Mutations in an antibody Fv modelled against a Deinococcus GAF domain-containing protein

The target is a GAF domain-containing protein from Deinococcus sp. 14RED07.

Target sequence: MSADFMPPIDPSADQRRLEVLASYRILDTPAEAAFNRLAHLSADVFDVPLAAVTFMTQDEQWFKACVGAELQVNARSGSFCQALFEVGAPDVLVVPDTLADDRFKDFAVVSGFPFLRFYAGAPLVSPEGVRIGTLCLYDVV

Starting Fv, with each chain numbered sequentially: VH: EVKLQESGPSLVKPSQTLSLTCSVTGDSITNNLWSWIRQFPGNRLEYMGFVLRPDRTNYNPSLKSRISITRDTSKNQYYLDLNSVTTEDTAVYYCANGQLGYWGQGTTVTVSS VL: DIELTQSPATLSVTPGNSVSISCRASQSLLNSNGKNDLFWYQQKSHESPRLLIKYASELFSGIPSRFSGSGSGTDFTLSINSVETEDLAVYFCQQSRSNPLTFGGGTKLEIK

A model of the two together, with the target as the first chain:
Amino acid sequence: MSADFMPPIDPSADQRRLEVLASYRILDTPAEAAFNRLAHLSADVFDVPLAAVTFMTQDEQWFKACVGAELQVNARSGSFCQALFEVGAPDVLVVPDTLADDRFKDFAVVSGFPFLRFYAGAPLVSPEGVRIGTLCLYDVV
Amino acid sequence: EVKLQESGPSLVKPSQTLSLTCSVTGDSITNNLWSWIRQFPGNRLEYMGFVLRPDRTNYNPSLKSRISITRDTSKNQYYLDLNSVTTEDTAVYYCANGQLGYWGQGTTVTVSS
Amino acid sequence: DIELTQSPATLSVTPGNSVSISCRASQSLLNSNGKNDLFWYQQKSHESPRLLIKYASELFSGIPSRFSGSGSGTDFTLSINSVETEDLAVYFCQQSRSNPLTFGGGTKLEIK
């Protein structure tokens, strides 16, 4: 039996996740005050300049709410929070120093503008028990 | 429509501090990172740095000991302070948003005795 | 610092013809998202720079489609198809892959 490799993403589990996400009809919807308040509260509580509520599509991290700057939709593979959707993903991802983390030090937003230095993220879990998005915190120091 | 406008003195003496203001209209300054760029005689452009919020800045390392970029959300303005200027700091100074998509018209600063 | 070298320094063209401007980076500008952190600007006389192209090939909002960008890694090209008289300007490339952000030395486009 050849099973030495597990892909970082389980394709059948990810397909179910995307179906659950689609059922909430959240993608491409306008900004909503409740999500903005959550992001603002999170930025204030943790004393970070940037916070976001995001949802992970097949190929992209889509931003439902952003605080501190306009964060752009980015490729799933180039997002910190993809690690929260991988097999064996942690309950919380904390990257205290992006330059010291081989997973992230060469990311677009780390080695390039705006030179992010910190990330923390927690999954948004649906009632079906499926991770559909993240609450993200970012900092430049 | 975001608009940026630089203001400040056009003449500064050597060893003094160059202080400029950028007034932003059409967006809140809390919604973006905000940059300063300068252009020397001969067209060379130099990125100076950005401010995101108080004590959250990123500066060109060549300027780090002399530069401060700050903001005032109540006036919707952000500022450049460049200490200990010399004639080599003579340039046109531009403010811009963090992604450099929207620029002010620029203000010429001459450093001369 | 990532050095950006533009060529040619000056270029003359008859309206209606096409031109290409080269920008070469001292290090790869390709990021982990598969995009190049390379941007093109136009600066007309007595004006501020105007963003034309994002991420090497993405046309900025409001820019005419006669402008296009191509290239990857260290070699990039700005192309202007069917040059118009209002395209008289200096053109700059700029990288955001490494701190500090840097600009190329510029290419002056002259209209014959």

All structures and changes in binding described here are computed predictions, and none has been checked by measurement.

Variant 1 combines heavy N31L with light S32I and N99M. In the starting design, the first baseline, heavy Asn31 grazes target Gly68 to Glu70. Light Ser32 rests against target Phe107 and hydrogen bonds to the Ala108 backbone, and light Asn99 lies against target Phe115. The combination is predicted to be very harmful, and the baseline stays. No reliable pose emerges, so new contacts cannot be described. Isoleucine lacks the hydroxyl of serine, which may cost the hydrogen bond, but any of the three mutations could be responsible.

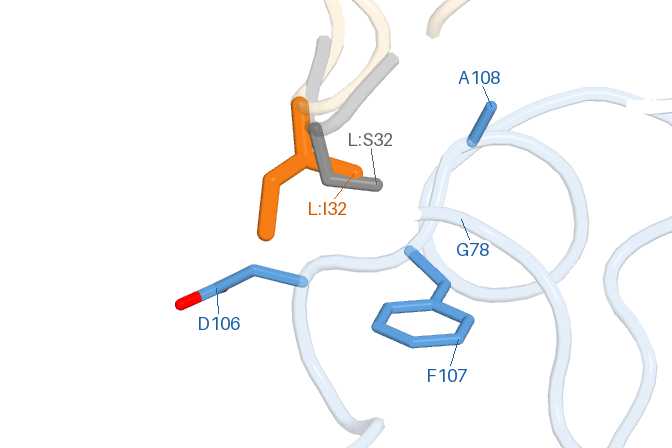
Light S32I is shown near target Asp106, Phe107 and Ala108, with the old side chain in gray, the new one in orange and target residues in blue. The close-ups each come from a single predicted structure, whose polar contacts are dashed; the description keeps to bonds found in a majority of the models.

Variant 2 carries heavy L52F with light R97G and S98A. Heavy Leu52 sits against target Pro49, Leu50 and Val140, light Arg97 hydrogen bonds to target Ser111, and light Ser98 skims Ser111 and Phe115. The modelled interaction gets stronger, and all three mutations enter the baseline. Heavy Phe52 keeps the same hydrophobic partners, while light Gly97 and Ala98 only brush the target around Ser111 and Gly112. Heavy Pro54 gains contact with target Pro49, and heavy Arg53 loses its salt bridge to target Asp47. Smaller side chains may let the light CDR3 settle more easily, although the contacts offer no clear explanation.

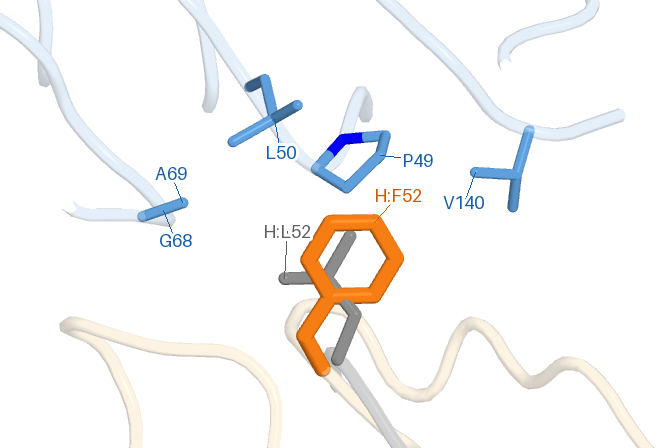
Heavy L52F is shown with target Pro49, Leu50 and Val140.

Variant 3 introduces heavy N32W, F50W and R53L. Asn32 lies at the margin of target Gly68 and Ala69, and Phe50 meets target Phe113 and Pro114. Arg53 now forms a salt bridge with target Asp44, hydrogen bonds to the Val48 backbone and leans on Pro49 and Gly68. This set is computed to be unfavorable and is dropped. Trp32 reaches target Leu50, Ala69 and Pro114 and bonds to Gly68 backbone to backbone, but Trp50 shifts to Val140 and Leu53 keeps only Pro49. The added packing probably fails to repay the lost charge pair and aromatic contact.

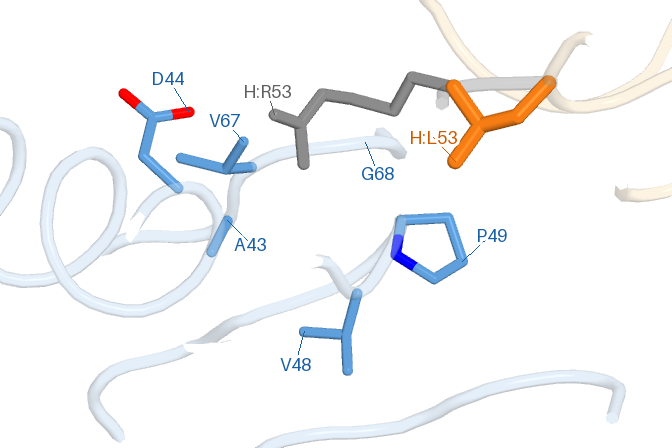
Heavy R53L is shown with target Asp44, Val48, Pro49 and Gly68.

Variant 4 is the lone reversion heavy F52L, in CDR2, where the phenylalanine covers target Pro49, Leu50 and Val140. It is predicted to be harmless but no better, so Phe52 stays. Leu52 retains Pro49 and Leu50, while the salt bridge from heavy Arg53 to target Asp44 and the contact of heavy Pro54 with Pro49 lapse. An aromatic ring thus seems unnecessary here, and the gain in variant 2 more likely came from one or both light-chain mutations.

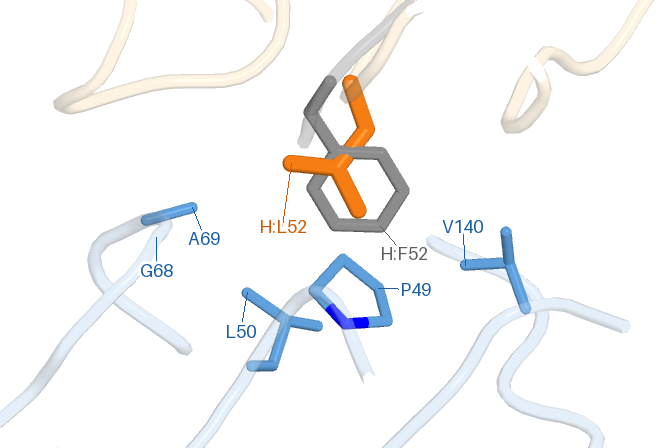
Heavy F52L is shown with target Pro49, Leu50 and Val140.

Variant 5 pairs heavy N32Y with heavy T57K. Asn32 is in slight contact with target Gly68 and Ala69, and Thr57 has no lasting partner on the target. The pair is predicted to diminish binding sharply and is not kept. Tyr32 merely skirts target Gly68 to Glu70, and Lys57 finds no partner either. Heavy Asn31 gains contacts with target Val67 and Gly68, but heavy Leu33 leaves target Ala69 and heavy Phe50 leaves Pro114. The loops may be displaced, though these changes hardly explain so large a drop.

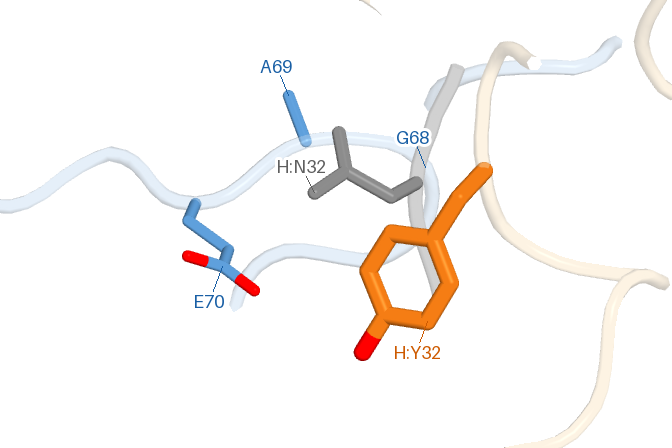
Heavy N32Y is shown beside target Gly68, Ala69 and Glu70.

Variant 6 makes heavy T30Y and N32D together with light G97V. All three original residues touch the target only faintly: Thr30 at Gly68, Asn32 at Gly68 and Ala69, and Gly97 at Ser111 and Gly112. By the score the variant is inferior, leaving the baseline unchanged. Yet Tyr30 lies against target His40 and hydrogen bonds to Asp44, and Asp32 and Val97 form main-chain hydrogen bonds with target Gly68 and Gly112, respectively. These gains do not account for the result. The cost of burying a carboxylate, or of giving up glycine's flexibility, may outweigh them.

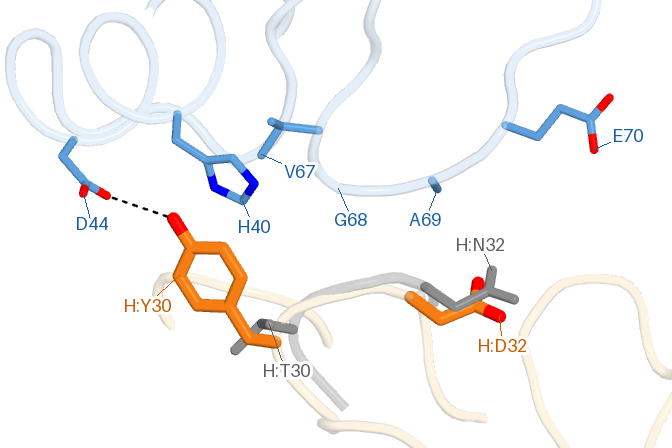
Heavy T30Y and N32D are shown with target His40, Asp44, Gly68 and Ala69.

Variant 7 brings together heavy T30R, heavy N32L and light S96W. Thr30 and Asn32 sit loosely by target Gly68, while light Ser96 shares a backbone hydrogen bond with target Phe113. The modelled interaction gets weaker, and the mutations are discarded. Arg30 forms a salt bridge with target Asp44, Leu32 just reaches Glu70, and Trp96 adds packing against Phe113 while keeping the backbone bond. However, heavy Leu33, Phe50 and Phe52 lose target Ala69, Pro114 and Val140, respectively. New contacts appear to come at the expense of established hydrophobic ones.

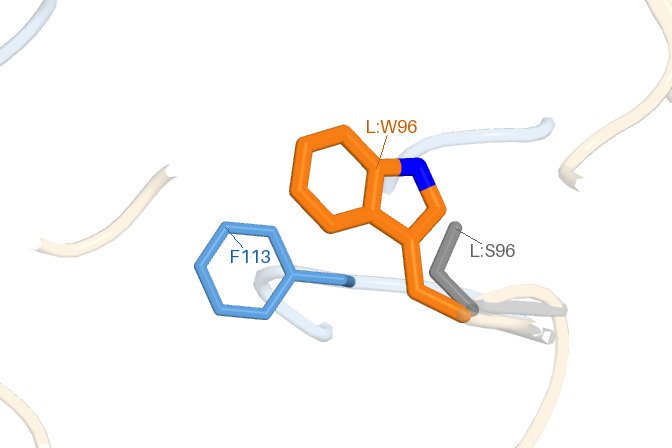
Light S96W is shown against target Phe113.

Variant 8 consists of heavy T30D and P54A. Thr30 grazes target Gly68, and Pro54 rests on target Asp47 and Pro49. The pair is predicted to boost binding, and both mutations pass into the baseline. Asp30 remains peripheral, and Ala54 only skims target Asp47 to Pro49. Heavy Leu33 loses target Ala69, heavy Arg53 loses its bond to the Val48 backbone, and heavy Asp27 comes near the like-charged target Glu70. The contacts therefore leave the gain unexplained. Removing proline may relax CDR2, but neither mutation is tested alone.

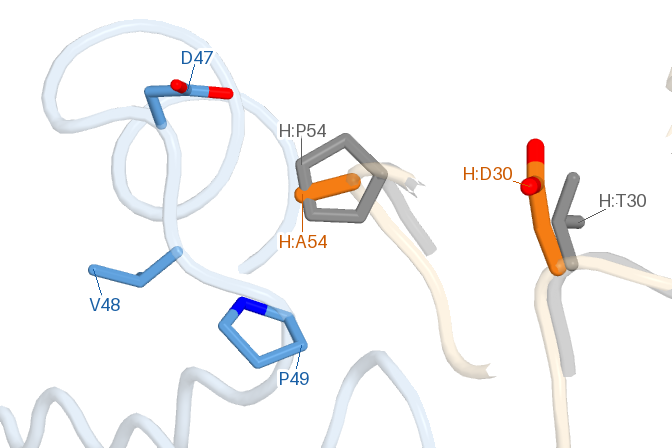
Heavy P54A, made together with T30D, is shown near target Asp47, Val48 and Pro49.

Variant 9 changes only heavy Phe52, which contacts target Pro49, Leu50 and Val140, through F52V. The mutation is computed to be favorable and is carried forward. Val52 packs against Pro49 alone, and heavy Asp27 is no longer close to target Glu70. A compact, branched side chain may seat the loop better and ease that repulsion. Since leucine was level with phenylalanine in an earlier baseline, the advantage may depend on valine's shape or on the newer mutations around it.

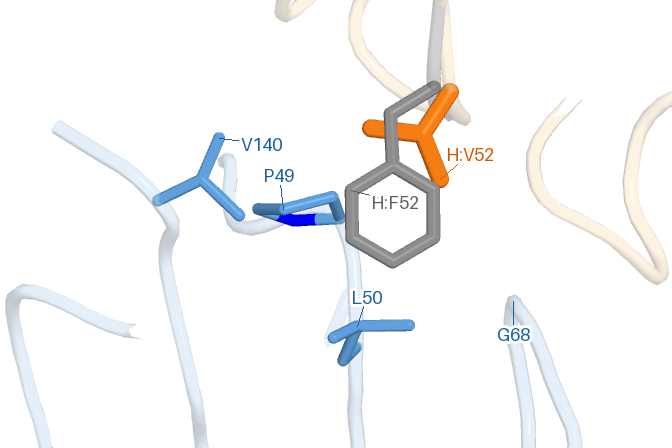
Heavy F52V is shown with target Pro49, Leu50 and Val140.

Variant 10 is light S96M, at the CDR3 position whose main chain hydrogen bonds to that of target Phe113. The predicted effect is neutral, and serine is retained. Met96 preserves the bond and adds side-chain contact with Phe113. Serine, tryptophan and methionine all make this bond, suggesting that the position contributes mainly through its backbone.

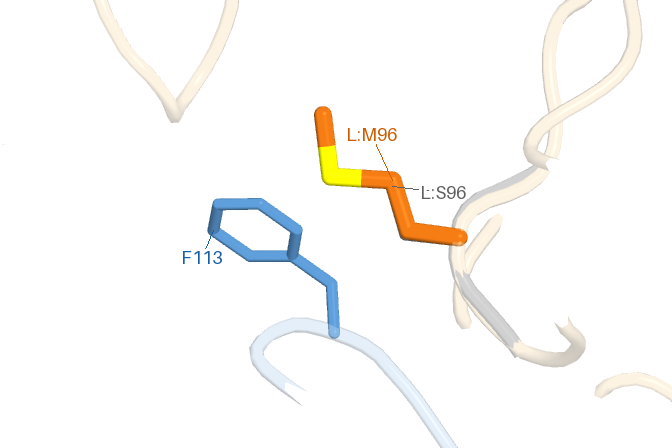
Light S96M is shown against target Phe113.

Variant 11 combines heavy R53L and R56G with light N99S. In the current baseline, Arg53 pairs with target Asp44, hydrogen bonds to His40 and lies along Pro49, Val67 and Gly68. Arg56 pairs with target Asp139, bonds to the Asp47 backbone and rests on Pro49, Val140 and Val141. Light Asn99 contacts target Phe115. The modelled interaction becomes far weaker, so the baseline holds. Leu53 keeps only Pro49, and Gly56 scarcely reaches Val140. Ser99 still meets Phe115, although light Ser32 loses its packing against target Phe107. Losing the arginines is the likeliest cause, as each supplies both a charge for this acidic surface and a long stem for packing.

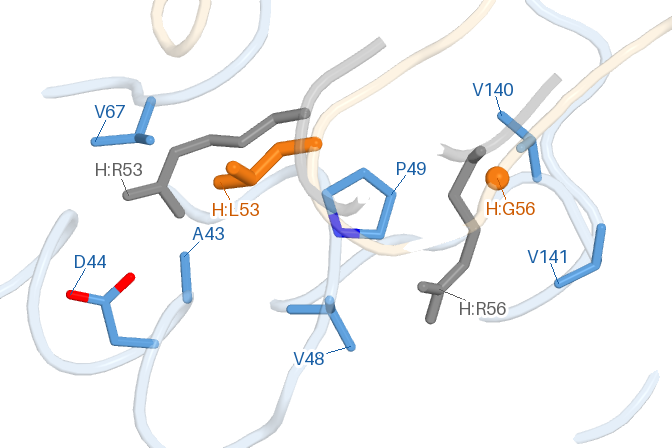
Heavy R53L and R56G are shown with target Asp44, Pro49, Val67, Val140 and Val141.

Variant 12 is heavy N31S, at a CDR1 residue that lightly touches target Gly68, Ala69 and Glu70. It is about level with the baseline by the score and is not adopted. Ser31 makes the same glancing contacts, consistent with an edge position where either small polar residue will do.

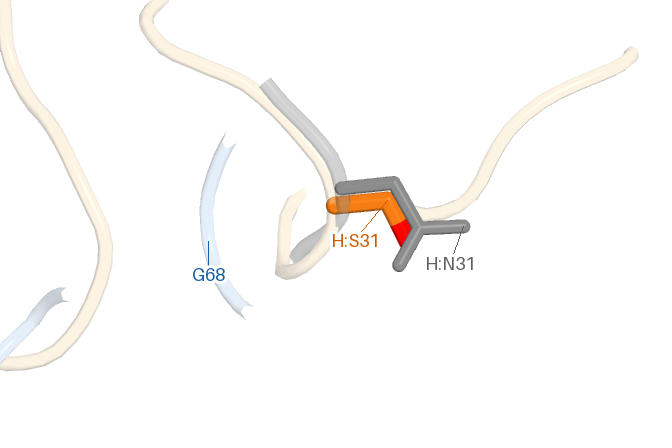
Heavy N31S is shown near target Gly68.

Variant 13 joins heavy N31Y to heavy F50V. Asn31 borders target Gly68 to Glu70, and Phe50 packs against target Phe113 and Pro114. Together they are predicted to be harmful, and neither is kept. Tyr31 hydrogen bonds to target His40 and the Glu70 backbone and lies against His40, Cys66 and Val67, whereas Val50 hardly reaches Phe113. Heavy Asn32 also trades a backbone bond with target Gly68 for a hydrogen bond to Glu70. The lost aromatic packing plausibly outweighs the new CDR1 contacts.

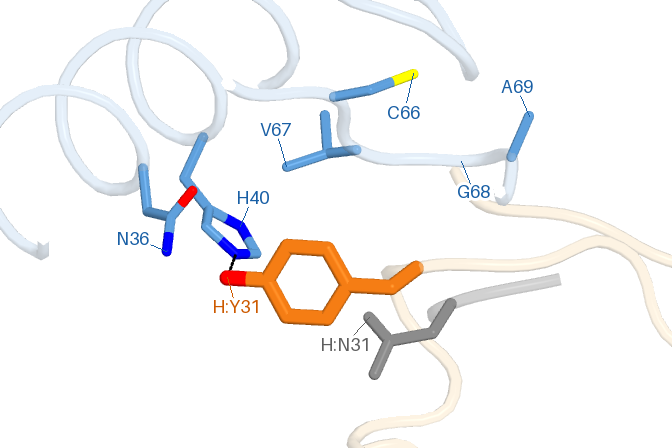
Heavy N31Y is shown with target His40, Cys66, Val67 and Gly68.

Variant 14 carries heavy F50N and light A98V. Phe50 is in contact with target Phe113 and Pro114, and Ala98 brushes target Ser111, Gly112 and Phe115. This pair is computed to be strongly unfavorable and is set aside. Asn50 makes only slight contact with Phe113, Val98 remains marginal, and heavy CDR1 rearranges its backbone bonds to target Gly68 and Ala69. A small polar residue probably suits this hydrophobic patch poorly. Every replacement of Phe50 accompanies a predicted decline, although each comes with other mutations.

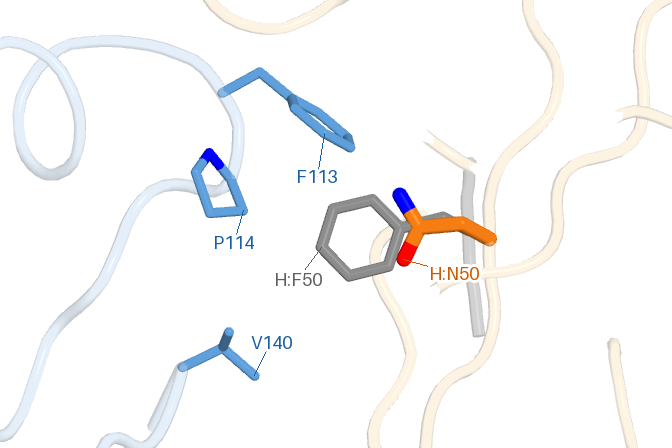
Heavy F50N is shown with target Phe113, Pro114 and Val140.

The best design overall is variant 9, which differs from the start by heavy T30D, L52V and P54A and light R97G and S98A. It is far superior to the start by the score, and its interface is modelled with confidence.

Final sequence: VH: EVKLQESGPSLVKPSQTLSLTCSVTGDSIDNNLWSWIRQFPGNRLEYMGFVVRADRTNYNPSLKSRISITRDTSKNQYYLDLNSVTTEDTAVYYCANGQLGYWGQGTTVTVSS VL: DIELTQSPATLSVTPGNSVSISCRASQSLLNSNGKNDLFWYQQKSHESPRLLIKYASELFSGIPSRFSGSGSGTDFTLSINSVETEDLAVYFCQQSGANPLTFGGGTKLEIK

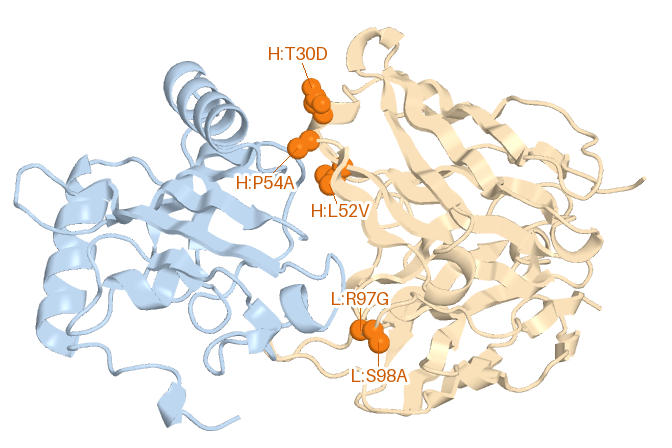
The final complex is shown with the target in pale blue, the Fv in pale orange and side chains that differ from the start as orange spheres.

The predictions favor a binder that serves two patches on this target. At the acidic patch around target Pro49, they favor arginines at heavy 53 and 56, pairing with target Asp44 and Asp139, with a compact valine at heavy 52 and alanine at heavy 54. At the hydrophobic patch of target Phe113 to Phe115, they favor phenylalanine at heavy 50, supported by heavy Leu33 and light Asn99 and Leu101. Backbone hydrogen bonds from light 96 to target Phe113 and from heavy Asn32 to target Gly68 need no large side chain. The favored design also keeps light Ser32 against target Phe107 and Ala108, and small residues at light 97 and 98.

The predictions argue against removing the CDR2 arginines, replacing heavy Phe50 or Asn32, or adding bulk to heavy CDR1 simply to make more contacts. These cautions rest on combined mutations, so the share of each position remains uncertain.